Designing a nanobody against a Clostridium gasigenes DUF5678 domain-containing protein

The target, a DUF5678 domain-containing protein from Clostridium gasigenes: MWVRVQNKEILIDAKFIFINRGITKKSKGIIRASAINSVEETIIGQYESMEEAKIVFEDIQSNIADGKRLYIMP

The starting nanobody, numbered sequentially along its chain: QLQLVESGGGLVQAGGSMRLSCAASGSIIGYLYGWHRQAPGKQRELVAAILNGHTSYDDSVKGRFTISRDNTKNTVYLQMNSLKVEDTAVYYCARLVRGSGRAYYWGQGTQVTVSS

The predicted pose of the binder on its target:
Amino acid sequence: MWVRVQNKEILIDAKFIFINRGITKKSKGIIRASAINSVEETIIGQYESMEEAKIVFEDIQSNIADGKRLYIMP
Amino acid sequence: QLQLVESGGGLVQAGGSMRLSCAASGSIIGYLYGWHRQAPGKQRELVAAILNGHTSYDDSVKGRFTISRDNTKNTVYLQMNSLKVEDTAVYYCARLVRGSGRAYYWGQGTQVTVSS
């Protein structure tokens, strides 16, 4: 799935997408992705709460299930 | 320019119900919306969030509050049941600003007062 990175004019063809707790109080939920031809993880979205990050992650999952080819990170 | 207009607040007795509305001036589809609240002397806290068909809740309101939306009316709702005095706060509708990271558009807020 192609993903537009939050706050950037960057498209990544994401192979793996995962969610982590952030280490700062302002960025408690982080979504990362790895491109098909890259071993390096890119932060594709940051959120003030893990609760917000989780619903974004679920929305990505639903868009994959619906066969969408592009997801714009909120 | 996005405008968010909250309505539905007021005075209610403990155990009662109230529904808040947040009318947006544009499409709500694909945007992360939340209801936040701020009690006197406390920090603003996230109560419930919605993105499309996905919802999440603060533990203090699970089972009592329901966030929902109507895409045709560009409106986000908060149904509040079994209200407690501790729910007394100013309630704010907020939308995450796409492309700015963690900045939000905020409504003006609506007062909810729960009396015992």

All structures and binding effects described here are computed, not measured.

Round 1. Q: Would the binder bind better or worse after G30->L + L32->Y + A49->K + H54->N? A: Far worse, by prediction, so the starting design remains the reference. There, binder L32 rests against target E52 and I55, while binder H54 meets target I55, E58 and D59 and hydrogen-bonds to S62 and the E58 backbone. The variant cannot be placed reliably, and no single substitution can be blamed.

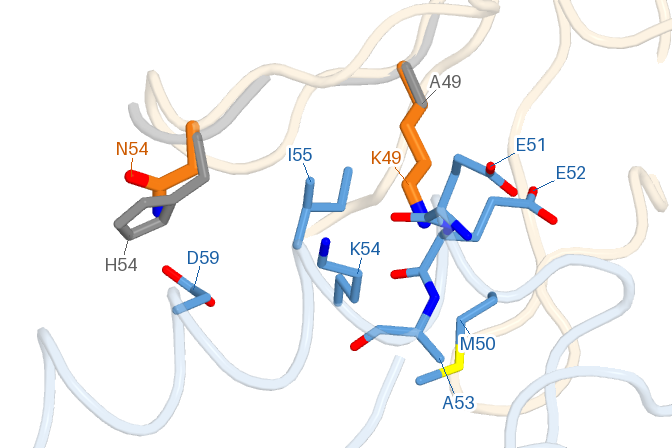
H54->N and A49->K laid onto the reference pose near target E52, I55 and D59, with old side chains gray, new ones orange and target residues blue. In every panel, a dashed line is a polar contact in that particular model; the description keeps to bonds found in a majority of the models.

Round 2. Q: Is the S56->A + R98->Q + R102->Y + Y104->W variant expected to keep, gain or lose binding? A: It is likely to lose binding. In the reference, binder R102 hydrogen-bonds to the backbone of target K26, and binder Y104 to target E52. The new aromatic groups may fit poorly here, but the variant's pose is too uncertain to tell.

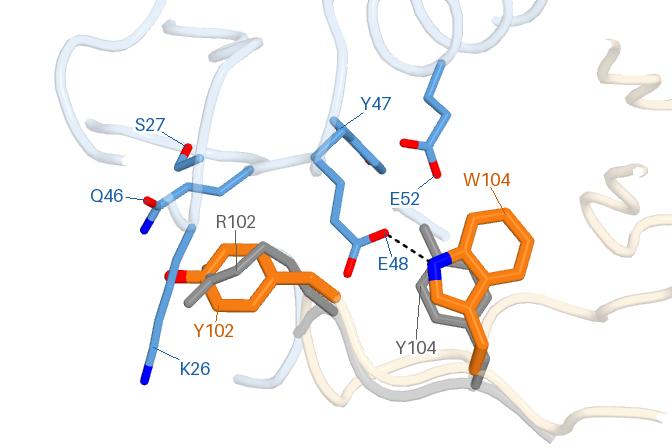
R102->Y and Y104->W beside target K26, Y47, E48 and E52.

Round 3. Q: Does L32->F + N52->Q + G99->E + G101->V gain or lose affinity compared with the reference? A: It loses a great deal of predicted affinity, and no dependable pose emerges. Binder N52 originally hydrogen-bonds to target D59, a partner that the longer glutamine might overshoot. Enlarging binder L32 beside target I55, or replacing two flexible CDR3 glycines, could also contribute.

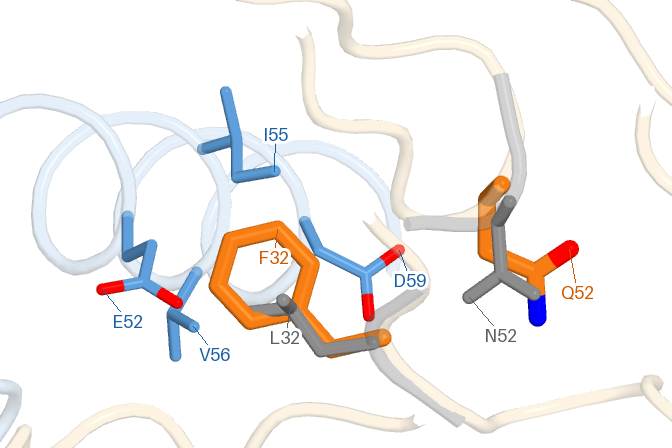
L32->F and N52->Q laid onto the reference pose near target E52, I55, V56 and D59.

Round 4. Q: Would binding be better or worse after L32->I + L51->Q? A: Much worse, the model suggests. Binder L32 and L51 both cover target I55 in the reference, with L51 also reaching target V56 and D59. A polar glutamine plausibly suits this largely hydrophobic patch less well, though the variant has no trustworthy pose and isoleucine may share the blame.

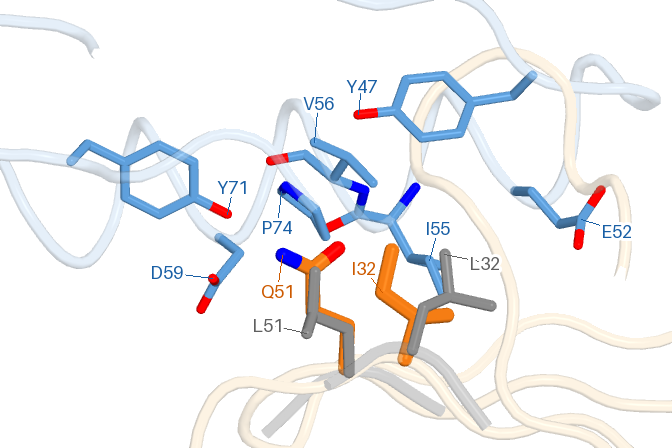
L51->Q and L32->I laid onto the reference pose near target I55, V56 and D59.

Round 5. Q: Should we expect R98->Y + Y104->Q to keep, gain or lose binding? A: A large loss is expected. Binder R98 only grazes target I72, whereas binder Y104 lies against target E48 and hydrogen-bonds to E52. With no settled pose for the variant, these contacts do not explain the size of the drop.

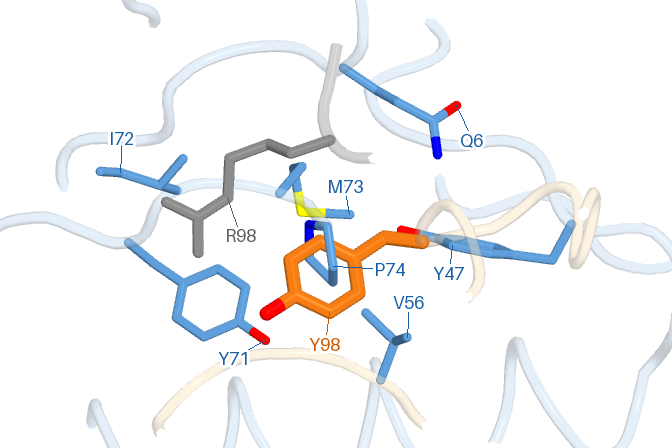
R98->Y laid onto the reference pose near target Y71, I72 and P74.

Round 6. Q: Does the S56->G + L96->Y + G99->S + Y104->N variant gain or lose affinity? A: Neither; predicted affinity is about the same, and the reference stays. Binder position 96 trades contact with target Y47 for E52, while binder N104 lacks the old hydrogen bond to target E52. Binder G56 no longer meets target E51, and the links from binder H54 to target I55 and binder R102 to target K26 disappear. Either these contacts are dispensable or the new tyrosine compensates.

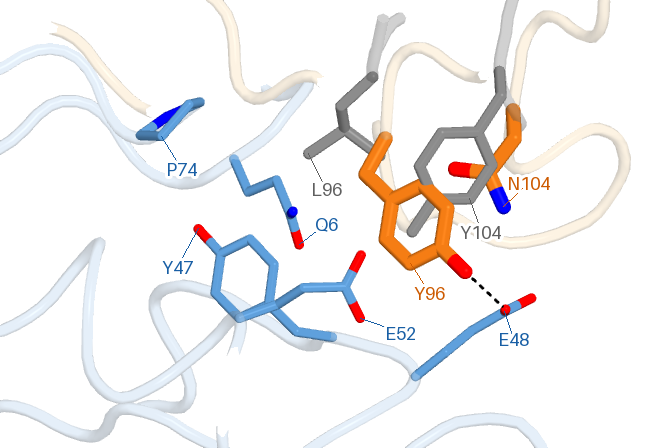
L96->Y and Y104->N beside target Y47, E48 and E52.

Round 7. Q: Would the binder bind better or worse after G30->N + R98->P + G99->Y + Y104->K? A: Better, by prediction, and all four substitutions enter the new reference. Binder K104 replaces the tyrosine's contacts with salt bridges to target E48 and E52, a natural match of opposite charges. Where glycine only brushed target N7, binder Y99 lies against target N7 and K8 and hydrogen-bonds to R4 and, through its own backbone, to N7. Binder N30 and P98 make little contact, and R102 loses its bond to target K26. Positions 99 and 104 are the likeliest contributors, though neither is tested alone.

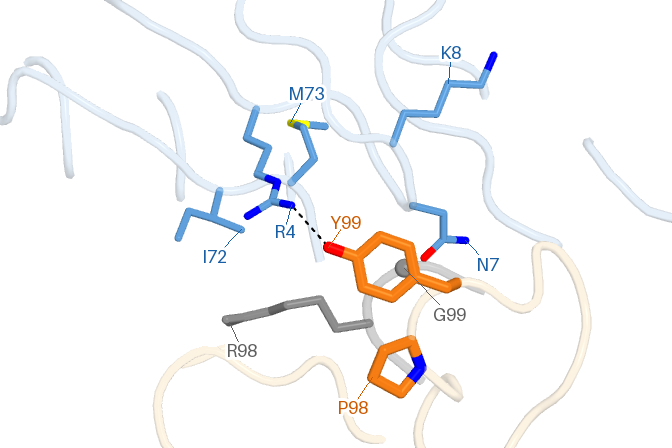
G99->Y and R98->P beside target R4, N7 and K8.

Round 8. Q: Is H54->N + K104->V expected to keep, gain or lose binding? A: It is likely to lose heavily. Valine cannot form the salt bridges to target E48 and E52, and asparagine may not reproduce the histidine's fit along target E58, D59 and S62. Both explanations are inferences, since the variant's placement is unreliable.

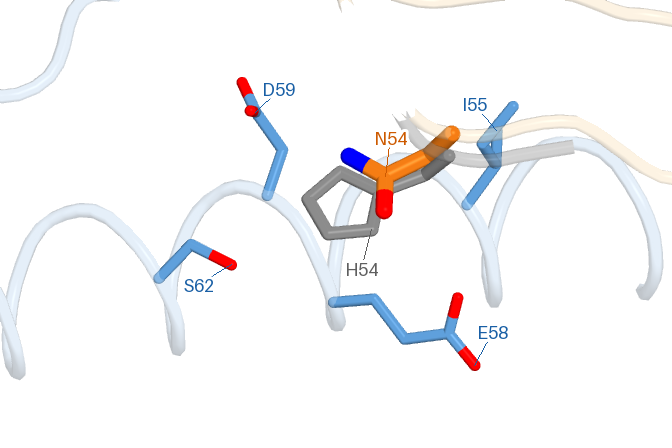
H54->N beside target I55, E58, D59 and S62.

Round 9. Q: Compared with the reference, does P98->L + Y99->L gain or lose affinity? A: Computed affinity falls sharply, leaving no clear pose. Leucine lacks the ring and hydroxyl that binder Y99 presents to target R4, N7 and K8. Binder P98 scarcely meets the target, but replacing a rigid proline could reshape CDR3.

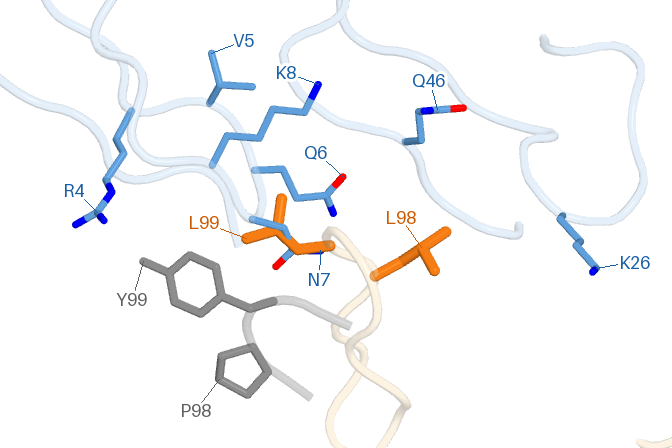
Y99->L and P98->L laid onto the reference pose near target R4, N7 and K8.

Round 10. Q: Would binding be better or worse after L32->D + S56->D? A: Far worse, according to the model. In the reference, binder L32 nestles among target Y47, E52 and I55, and binder S56 hydrogen-bonds to the backbone of target E51. No convincing pose is found, but this acidic helix probably repels the added negative charges.

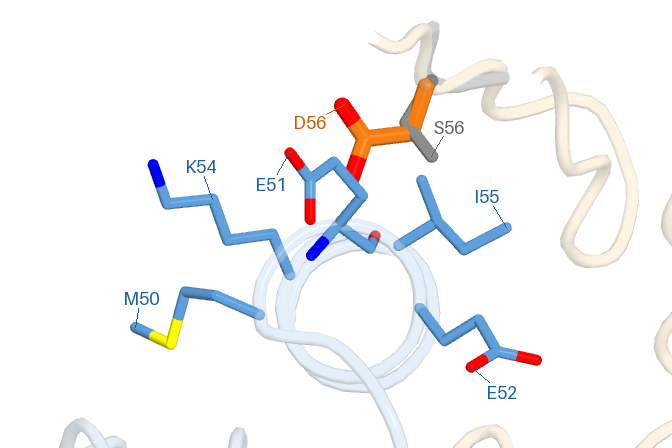
S56->D laid onto the reference pose near target E51, E52 and I55.

Round 11. Q: Is the I50->H + T55->L + Y57->N + K104->S variant likely to keep, gain or lose binding? A: A severe loss is predicted, with the pose unresolved. Serine gives up the salt bridges from binder K104 to target E48 and E52. The three original CDR2 residues only skim target I55 or E51, so any harm from replacing them may come through the binder's own structure.

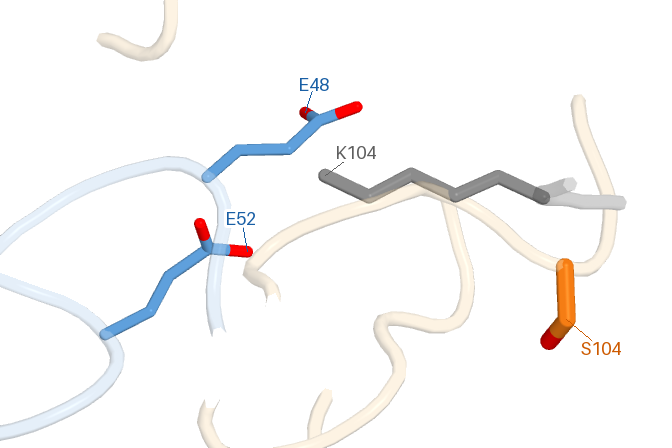
K104->S laid onto the reference pose near target E48 and E52.

Round 12. Q: Does S56->G + R102->G gain or lose affinity for the target? A: It gains predicted affinity and becomes the reference. The contacts do not explain why: binder G56 gives up the hydrogen bond to target E51, and binder G102 loses the arginine's faint contact with target E48. Binder Y99 also lets go of target R4 and K8. Glycine may allow the loops to settle with less strain.

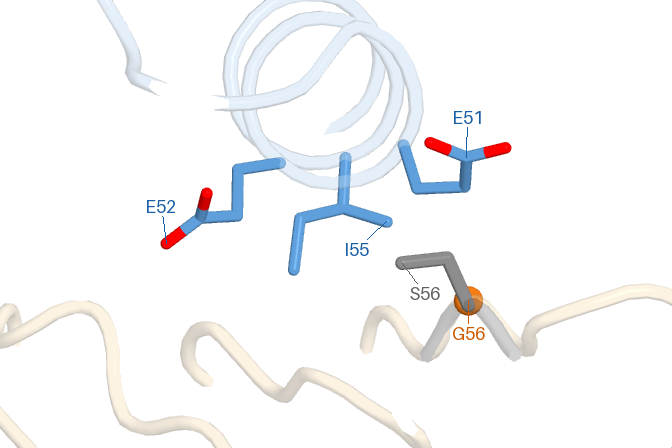
S56->G beside target E51, E52 and I55.

Round 13. Q: Would the binder do better or worse with L32->P + Y57->F + L96->V + P98->S? A: Modelled binding is far worse, and the variant cannot be positioned with confidence. Binder L32 and L96 both lean on target Y47 in the reference. Proline and valine may fall short of that ring, and proline could also distort CDR1.

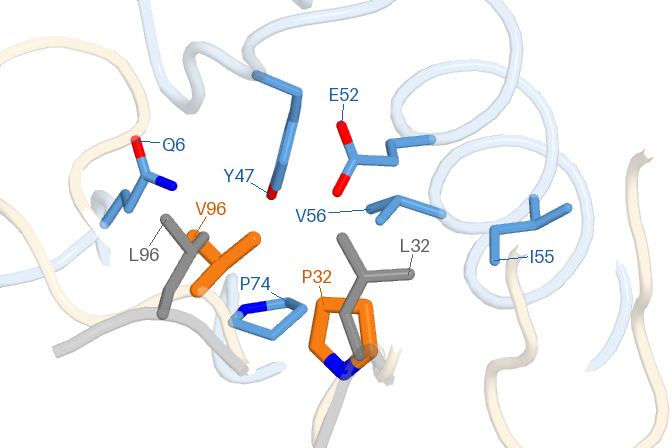
L32->P and L96->V beside target Y47, E52 and I55.

Round 14. Q: Should A49->F + N52->K + T55->I + G56->Y keep, gain or lose binding? A: It is expected to lose a great deal. Binder A49 and G56 are small residues at the edge of target I55, where aromatic rings might crowd the helix. Lysine could in principle pair with target D59, the hydrogen-bond partner of binder N52, but no reliable pose supports that.

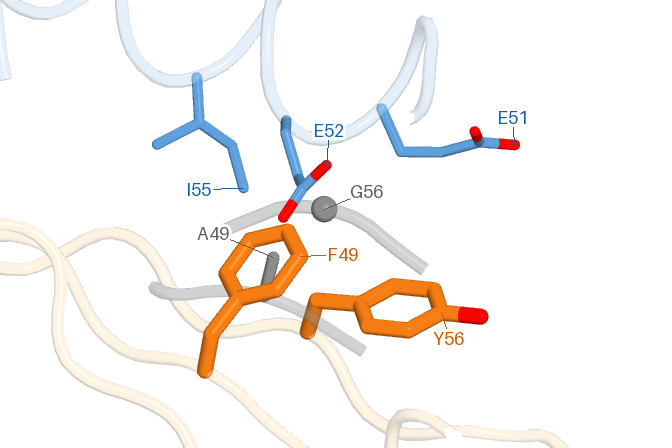
A49->F and G56->Y beside target E51, E52 and I55.

Round 15. Q: Does the G56->A + P98->S variant gain or lose affinity against the reference? A: It loses much of its computed affinity and docks differently. Binder position 98 moves from the fringe of target N7 onto V56 and D59, while binder position 56 loses its light touch on target I55. The glycine, the proline or both may help maintain the reference's loop shapes.

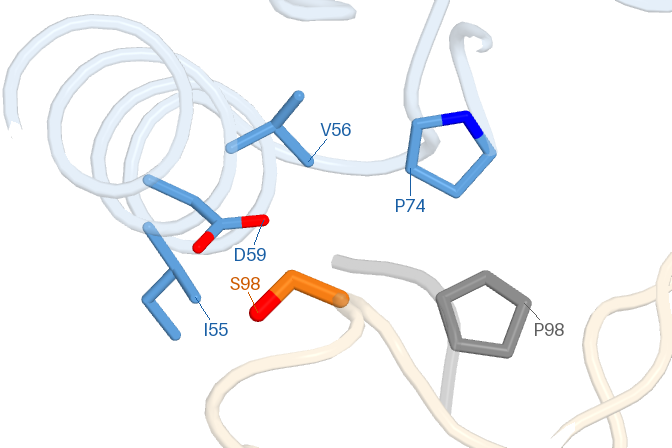
P98->S, with the old binder laid onto the new pose, near target I55, V56 and D59.

Round 16. Q: Would binding be better or worse after N52->D + L96->R + Y99->T + G101->Q? A: Far worse, by prediction. Binder D52 puts a negative charge beside target D59, probably turning a hydrogen bond into repulsion. Binder R96 leaves target Y47 to contact Q6 and hydrogen-bond to N7, while binder T99 loses the tyrosine's hold on target N7. Binder Q101 adds only glancing contacts.

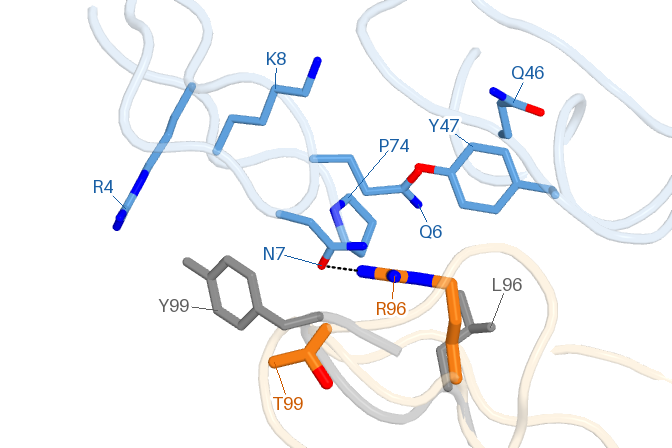
L96->R and Y99->T beside target Q6, N7 and Y47.

Round 17. Q: Is L32->I + L51->V + T55->H + L96->Y expected to keep, gain or lose binding? A: It is likely to lose binding. Binder I32 keeps target Y47 but exchanges E52 and I55 for V56 and P74, and the shorter binder V51 no longer reaches target D59. Binder H55 stays peripheral. Binder Y96 adds hydrogen bonds to target E52 and the E48 backbone, apparently too little to offset the other changes.

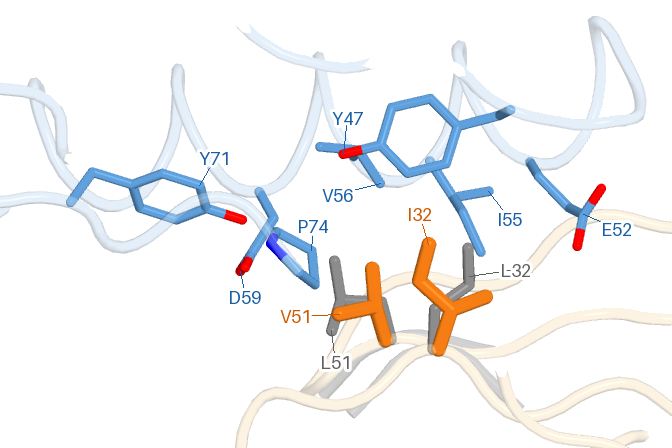
L32->I and L51->V beside target Y47, I55, V56 and D59.

The best design overall is the reference from round 12: QLQLVESGGGLVQAGGSMRLSCAASGSIINYLYGWHRQAPGKQRELVAAILNGHTGYDDSVKGRFTISRDNTKNTVYLQMNSLKVEDTAVYYCARLVPYSGGAKYWGQGTQVTVSS

It carries G30->N + S56->G + R98->P + G99->Y + R102->G + Y104->K. It is predicted to bind far better than the starting design, with moderate confidence in the modelled interface.

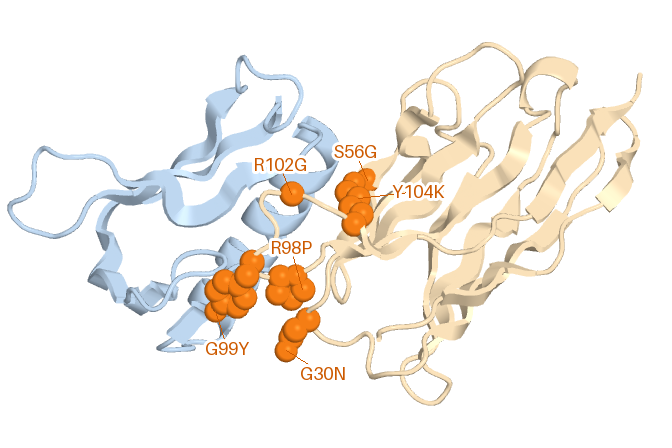
The final complex, with the target pale blue, the binder pale orange and side chains that differ from the start as orange spheres.

What does this target want from a binder? The predictions favor hydrophobic cover for target Y47, I55 and V56, supplied by binder leucines 32, 51 and 96, with framework L46 resting against target E52. Around that patch they favor partners for the acidic surface: a neutral hydrogen-bonding N52 for target D59, H54 along target E58, D59 and S62, and a positive K104 for target E48 and E52. Binder Y99 extends the interface to target N7, while binder G56, P98 and G102 may help through loop shape.

The predictions argue against acidic side chains at binder positions 32, 52 and 56, bulky ones at 49 and 56, and replacing L32 or L51, even with similar residues. Because every round combines substitutions, these preferences for individual positions remain inferences.